Variants of a minibinder against a putative transposase from Bacillota

The target was a putative transposase from Bacillota, with the sequence: MTVAIYSATQEFVLETRKNMPKRLVSVSGILHYLGVSTSGYYAWRSHTPSKTEMHREQMKEKIQDIYHKSHENYGAPKITAVLRQQGVPTSERTIGIYMHDMGIHAQ

The starting minibinder had the sequence: GPYLSEKELFKYVFEGKENPRMREIARDFKRYLRNARGKSKKELEKEAKRLEKKFEAAGIKDEDLKLAIRYMVLVMKKVVEAA

Co-folded model of the target and the binder:
Amino acid sequence: MTVAIYSATQEFVLETRKNMPKRLVSVSGILHYLGVSTSGYYAWRSHTPSKTEMHREQMKEKIQDIYHKSHENYGAPKITAVLRQQGVPTSERTIGIYMHDMGIHAQ
Amino acid sequence: GPYLSEKELFKYVFEGKENPRMREIARDFKRYLRNARGKSKKELEKEAKRLEKKFEAAGIKDEDLKLAIRYMVLVMKKVVEAA
């Protein structure tokens, strides 16, 4: 609900400022009436994944792919070895932490 | 004039105090949002299309109220997309 309201508000404001630049549109007034946070809107609007967040998501995808192709049999040691063969610098400890966060383990 | 204060726009858009048709529109929109939880995307889309037609049929001529209706329709569209 909140994200839908934020997305609609952003699109509406952009359209209105482009097409009706002399109209005053109160973002805080609209959001207040709908019972959602103005600070939450600006935080949502400015969010950009950090390089660290992107790297973490990419690593999870690689781990999941290897784990799935192993029929859920590989643990952190074997997944680390496969990633190193693919040229991905990592350690068994790091992969173990990722697998724990993902809720997966060797069968 | 070409400007409404924040309170006047807010009052026009959602309370509908001075326009009975706008009050009904605002009430229908609030009900849509309140009842959206637990409904399927298909149910939400069907209701959004029904309300959009109803809002168009109300024949609102005031430009500021038309902007408020456009915003309401956009919110419903985003709710359907997120479902």
């Amino acid at each position: 609900m909140t994200v839908a309201i934020y997305s609609a508000t952003q699109e509406f404001v952009l359209e209105t400022r482009k097409n009706m630049p002399k109209r005053l549109v109160s973002v805080s007034g609209i959001l207040h009436y709908l019972g959602v946070s103005t600070s939450g809107y600006y935080a949502w609007r400015s969010h950009t994944p950090s390089k660290t967040e992107m790297h973490r998501e990419q690593m999870k995808e690689k781990i999941q792919d290897i784990y799935h192709k192993s029929h859920e049999n590989y643990g952190a040691p074997k997944i680390t070895a496969v990633l190193r063969q693919q040229g991905v610098p990592t350690s068994e400890r790091t992969i173990g932490i990722y697998m724990h966060d993902m809720g997966i383990h060797a069968q | 004039g070409p400007y409404l204060s924040e309170k006047e726009l807010f009052k026009y858009v959602f309370e509908g105090k001075e326009n009975p048709r706008m009050r009904e529109i605002a009430r229908d929109f609030k009900r849509y949002l309140r009842n959206a939880r637990g409904k399927s995307k298909k149910e939400l889309e069907k209701e959004a299309k029904r309300l959009e037609k109803k809002f168009e049929a109300a024949g609102i001529k005031d430009e500021d109220l038309k902007l408020a209706i456009r915003y309401m329709v956009l919110v419903m569209k985003k709710v359907v997309e997120a479902a």

All structures and binding effects described here were computed, and none was measured experimentally.

1. The first candidate changed Ala26 to Asn in helix 2 of the binder, and predicted affinity rose. Alanine had made no lasting contact with the target, whereas asparagine lay against target Tyr33 and hydrogen-bonded to it. Binder Lys30 also gained a hydrogen bond to that tyrosine's backbone, and binder Phe29 met target Leu34. A polar side chain able to reach the tyrosine probably secured this part of the helix. The candidate became the template, the design on which further mutations were made.

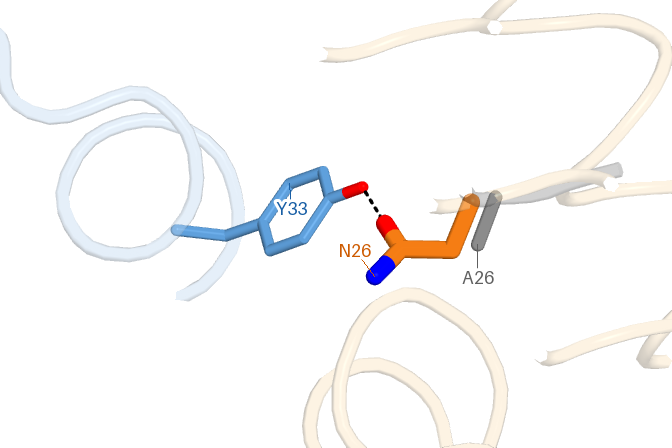
Binder Ala26 to Asn beside target Tyr33, with the old side chain in gray, the new one in orange and the target residue in blue. In every panel, a dashed line is a polar contact in that particular model; only those that persist from model to model count as bonds in the text.

2. Asn26 to Thr was combined with Leu67 to Val in helix 4, and computed binding went down. Threonine lost the hydrogen bond and packing with target Tyr33, and binder Lys30 let go of that residue too. Valine still reached target Phe12, Met20 and Arg23, as leucine had. The contacts pointed to position 26 as the likelier cause, although neither mutation was tested alone. The template was kept.

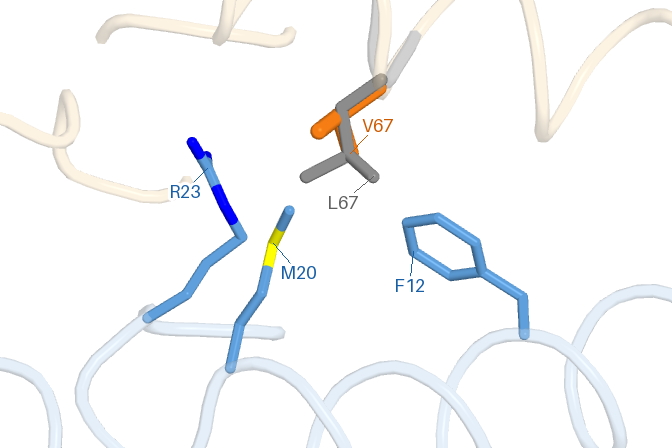
Binder Leu67 to Val with target Phe12, Met20 and Arg23, the old binder superimposed on the new pose.

3. Changing Phe14 to Met in helix 1 left predicted affinity about the same. Both side chains rested against target Tyr33, suggesting that this contact did not require an aromatic ring. New contacts from binder Lys7 to target Ser28 and His32, and from binder Phe10 to target Gly29, brought no net benefit, and the mutation was not adopted.

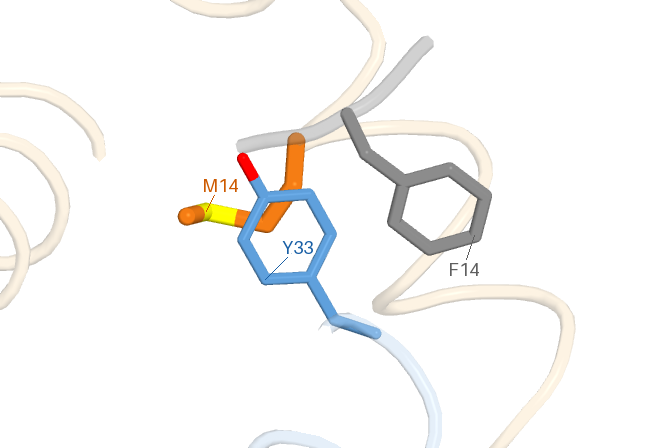
Binder Phe14 to Met beside target Tyr33.

4. With Leu9 to Val, also in helix 1, computed binding was essentially unchanged. Leucine had no persistent partner on the target, and valine only grazed target Leu24. Exchanging aliphatic side chains at the margin of the interface apparently mattered little, and the template stayed as it was.

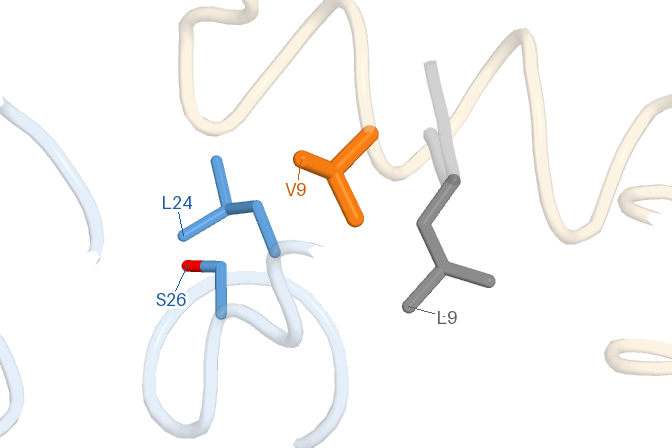
Binder Leu9 to Val with target Leu24 and Ser26, the old binder superimposed on the new pose.

5. The next candidate paired Leu4 to Val, in a loop, with Asp64 to Leu, in helix 4. Predicted affinity fell sharply. Binder Asp64 had formed a salt bridge with target Arg23, which leucine could touch but could not match in charge. Binder Val4 lost the faint contact that Leu4 had made with the same arginine, and the binder shifted on the target. Loss of the salt bridge was the most plausible cause, though the pairing left this unproven. Both mutations were discarded.

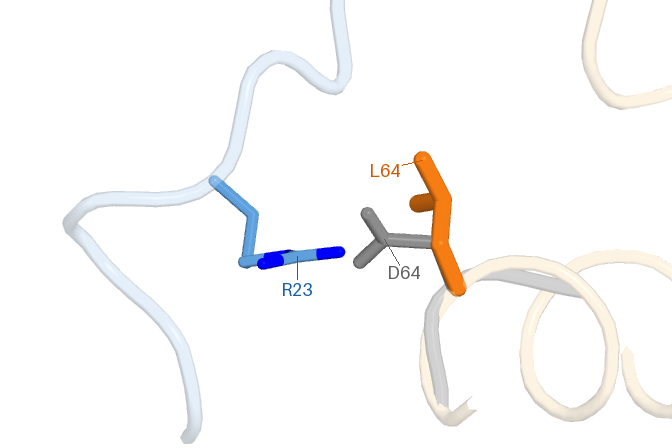
Binder Asp64 to Leu with target Arg23, the old binder superimposed on the new pose.

6. Phe14 to Ala was predicted to stabilize the complex. Alanine kept the contact with target Tyr33 despite its much smaller size, so the contacts alone did not explain the gain. One possibility was that a methyl group fitted beside the tyrosine more easily than phenylalanine or methionine, while also favoring the helix. This candidate, carrying Ala14 and Asn26, became the template.

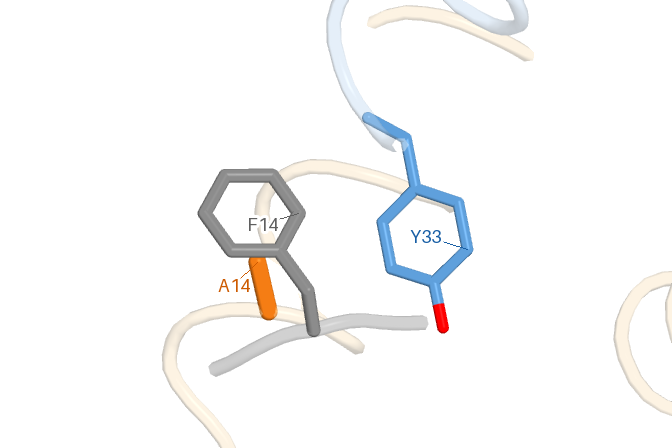
Binder Phe14 to Ala with target Tyr33, the old binder superimposed on the new pose.

7. When Glu6 to Asp and Phe10 to Ile were made together in helix 1, computed binding went down steeply. Binder Glu6 had lain against target Val25 and Ile30; the shorter aspartate touched target Val25 and Ser26 and hydrogen-bonded to the valine's backbone. Binder Phe10 had spanned target Ile30 and Tyr33, but isoleucine reached only the tyrosine. Both positions thus withdrew from target Ile30, perhaps leaving its hydrophobic surface less well covered. A new salt bridge between binder Arg70 and target Glu15 did not compensate, and neither mutation was kept.

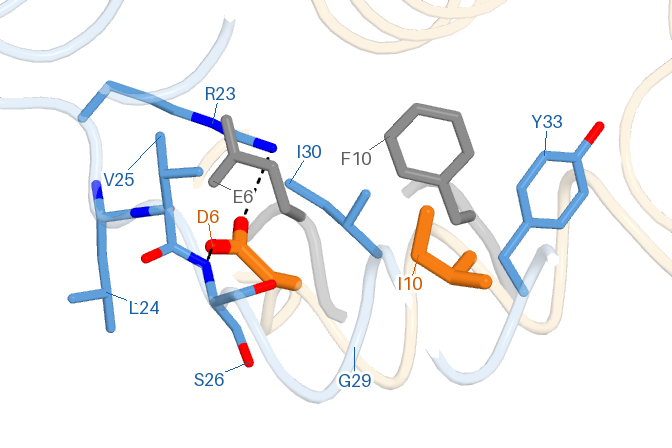
Binder Glu6 to Asp and Phe10 to Ile with target Arg23, Leu24, Val25, Ser26, Gly29, Ile30 and Tyr33.

8. Val13 to Ala, in helix 1, made no appreciable difference to predicted affinity. Alanine gave up valine's contact with target Tyr33, and binder Lys30 lost its hydrogen bond to that residue's backbone. The binder also settled into a different pose, in which its Lys7 and Lys11 met target His32 and its Phe10 met target Phe12. These gains may have balanced the losses. The template retained Val13.

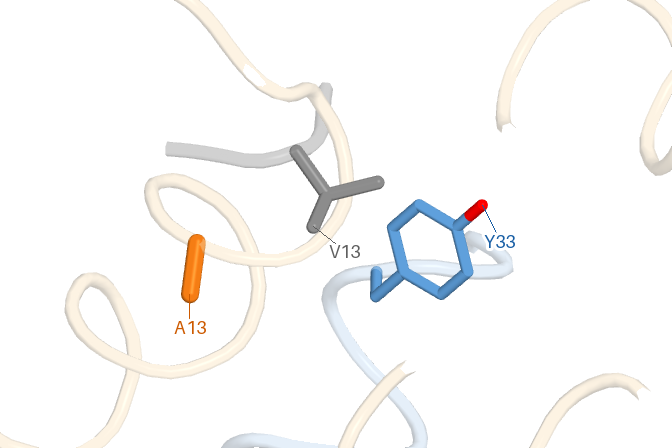
Binder Val13 to Ala beside target Tyr33.

9. For the candidate bearing Leu67 to Phe and Leu74 to Arg, both in helix 4, predicted affinity was lower. Phenylalanine kept the contacts with target Phe12, Met20 and Arg23 and added Thr16. Arginine stayed against target Ala8 and formed salt bridges with target Glu11 and Glu15, but lost leucine's contact with target Phe12. Exposed ion pairs often repay lost hydrophobic packing poorly, although crowding by the ring at position 67 could also have been responsible. The pair was set aside.

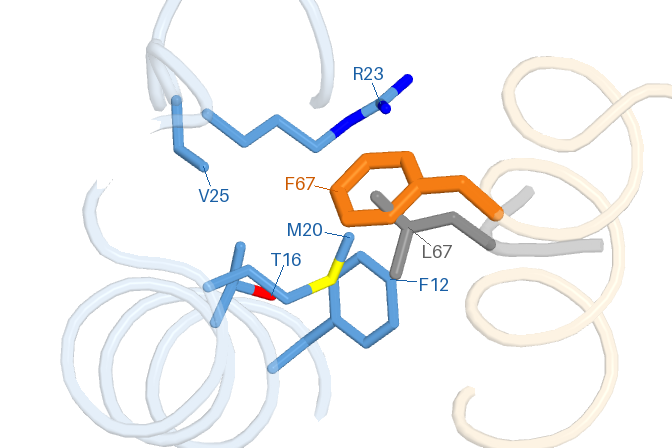
Binder Leu67 to Phe with target Phe12, Thr16, Met20, Arg23 and Val25.

10. Tyr71 to Met, in helix 4, left computed binding roughly level. The tyrosine had sat among target Ala8, Thr9, Phe12, Ile30 and Leu34, with a hydrogen bond to Thr9. Methionine lacked that bond and contacted target Phe12, Ile30, Tyr33 and Leu34. A flexible nonpolar chain appeared to serve this largely hydrophobic patch about as well as the ring, and the template was unchanged.

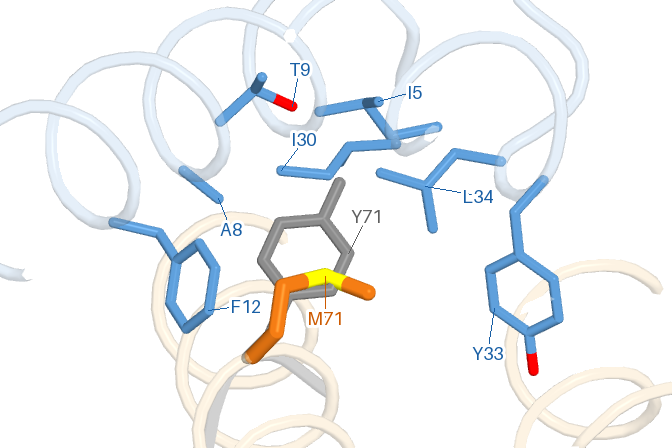
Binder Tyr71 to Met with target Ile5, Ala8, Thr9, Phe12, Ile30, Tyr33 and Leu34.

11. Leu9 to Arg was introduced together with Asn26 to Asp, and predicted affinity rose. Aspartate preserved the hydrogen bond and packing with target Tyr33, while arginine made no stable contact where leucine had brushed target Arg23. The pose moved, bringing binder Lys7 to target His32 and binder Lys11 to target His32 and Tyr33. Binder Val13 and Phe29 parted from target Tyr33 and Leu34, respectively, and binder Lys30 lost its hydrogen bond to the target backbone. A carboxylate may accept a stronger hydrogen bond from tyrosine than an amide does, but the gain could not be assigned to either mutation. Both entered the template.

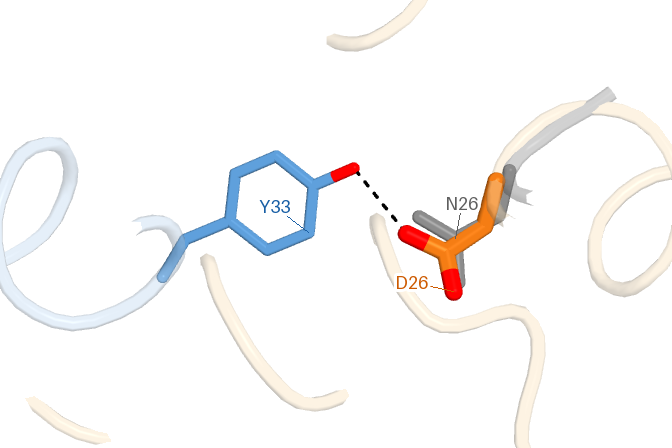
Binder Asn26 to Asp beside target Tyr33.

12. Predicted affinity held steady after Glu63 to Gln in helix 4. Either side chain made only glancing contact with target Arg23, whose salt-bridge partner was binder Asp64. The charge at position 63 therefore seemed dispensable, but the mutation was not carried forward.

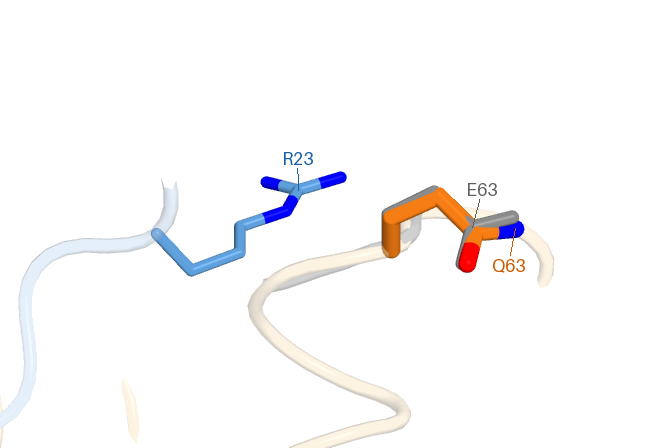
Binder Glu63 to Gln with target Arg23, the old binder superimposed on the new pose.

13. Phe10 to Gly with Glu63 to Tyr was predicted to destabilize the complex greatly. Tyrosine leaned more fully on target Arg23 than glutamate had, but glycine lost phenylalanine's contacts with target Ile30 and Tyr33. In the altered pose, binder Lys7 and Lys11 also disengaged. Glycine removes packing surface and tends to loosen helices, so position 10 was the likelier cause. This agreed with candidate 7, although both carried a second mutation. The template was retained.

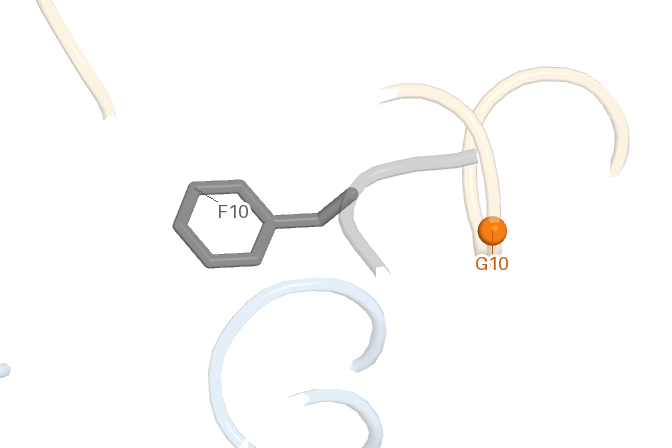
Binder Phe10 to Gly, the old binder superimposed on the new pose, with no target residue near enough to be drawn.

14. Ala14 to Leu gave a much lower predicted affinity. Leucine still touched target Tyr33, but binder Phe10 and Lys11 no longer did, and binder Leu67 lost target Thr16. The branched side chain may have held its neighbors in helix 1 away from the tyrosine. That reading fitted the earlier preference for alanine over phenylalanine, with which methionine had tied. Ala14 stayed in the template.

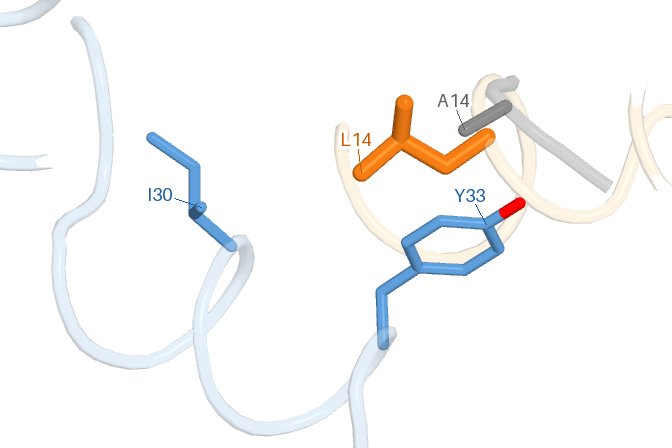
Binder Ala14 to Leu with target Ile30 and Tyr33.

15. With Phe29 to Asp and Leu33 to Ala in helix 2, computed binding went down drastically. In the template, binder Phe29 lay against target Tyr33 and binder Leu33 against target Met1. The candidate could not be placed reliably on the target, so its contacts were unknown. Replacing two large hydrophobic residues with a charged one and a small one may have disrupted the interface, the binder's fold, or both. Neither mutation was adopted.

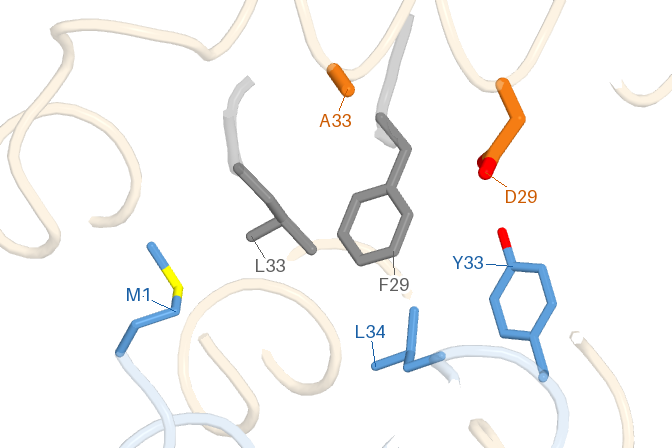
Binder Phe29 to Asp and Leu33 to Ala with target Met1, Tyr33 and Leu34, the candidate superimposed on the template's pose.

16. Tyr71 to Ile left predicted affinity about where it had been. Isoleucine kept the contacts with target Ala8, Phe12 and Ile30 but reached neither Thr9 nor Leu34, the latter now being met by binder Phe29. As with methionine, the result suggested that the hydrogen bond to target Thr9 was not essential. The template kept Tyr71.

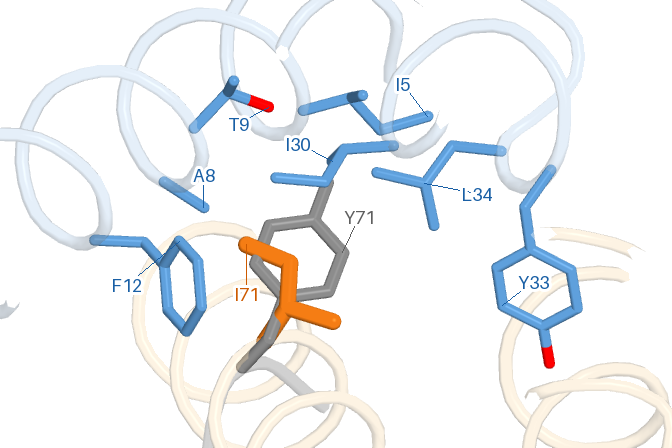
Binder Tyr71 to Ile with target Ile5, Ala8, Thr9, Phe12, Ile30, Tyr33 and Leu34.

The best design overall was candidate 11, which differed from the start by Leu9 to Arg, Phe14 to Ala and Ala26 to Asp. Its predicted affinity was far higher than that of the starting minibinder, and its interface was modelled with confidence.

Its sequence was: GPYLSEKERFKYVAEGKENPRMREIDRDFKRYLRNARGKSKKELEKEAKRLEKKFEAAGIKDEDLKLAIRYMVLVMKKVVEAA

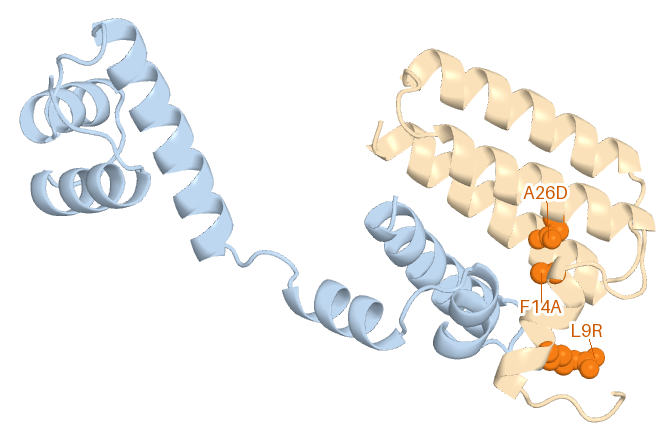
The whole final complex, with the target in pale blue, the binder in pale orange and the side chains that differ from the start as orange spheres.

Taken together, the predictions favored a binder that surrounded target Tyr33. This called for a small side chain at binder position 14 and a hydrogen-bonding partner, Asp or Asn, at position 26. Large hydrophobic residues at binder positions 10, 29 and 33 also appeared important, as did an acidic residue at 64 facing target Arg23, although that evidence came only from paired mutations.

In helix 4, the predictions favored hydrophobic cover for target Phe12, supplied by leucines at binder positions 67 and 74 and by Tyr, Met or Ile at 71. Binder Val75, Lys78 and Val79 extended the interface toward the target's N-terminus but were never varied. Conservative changes at binder positions 9, 13 and 63 were tolerated. The predictions argued against bulk at position 14, against giving up the salt bridge to target Arg23, and against exchanging hydrophobic contacts for additional polar ones.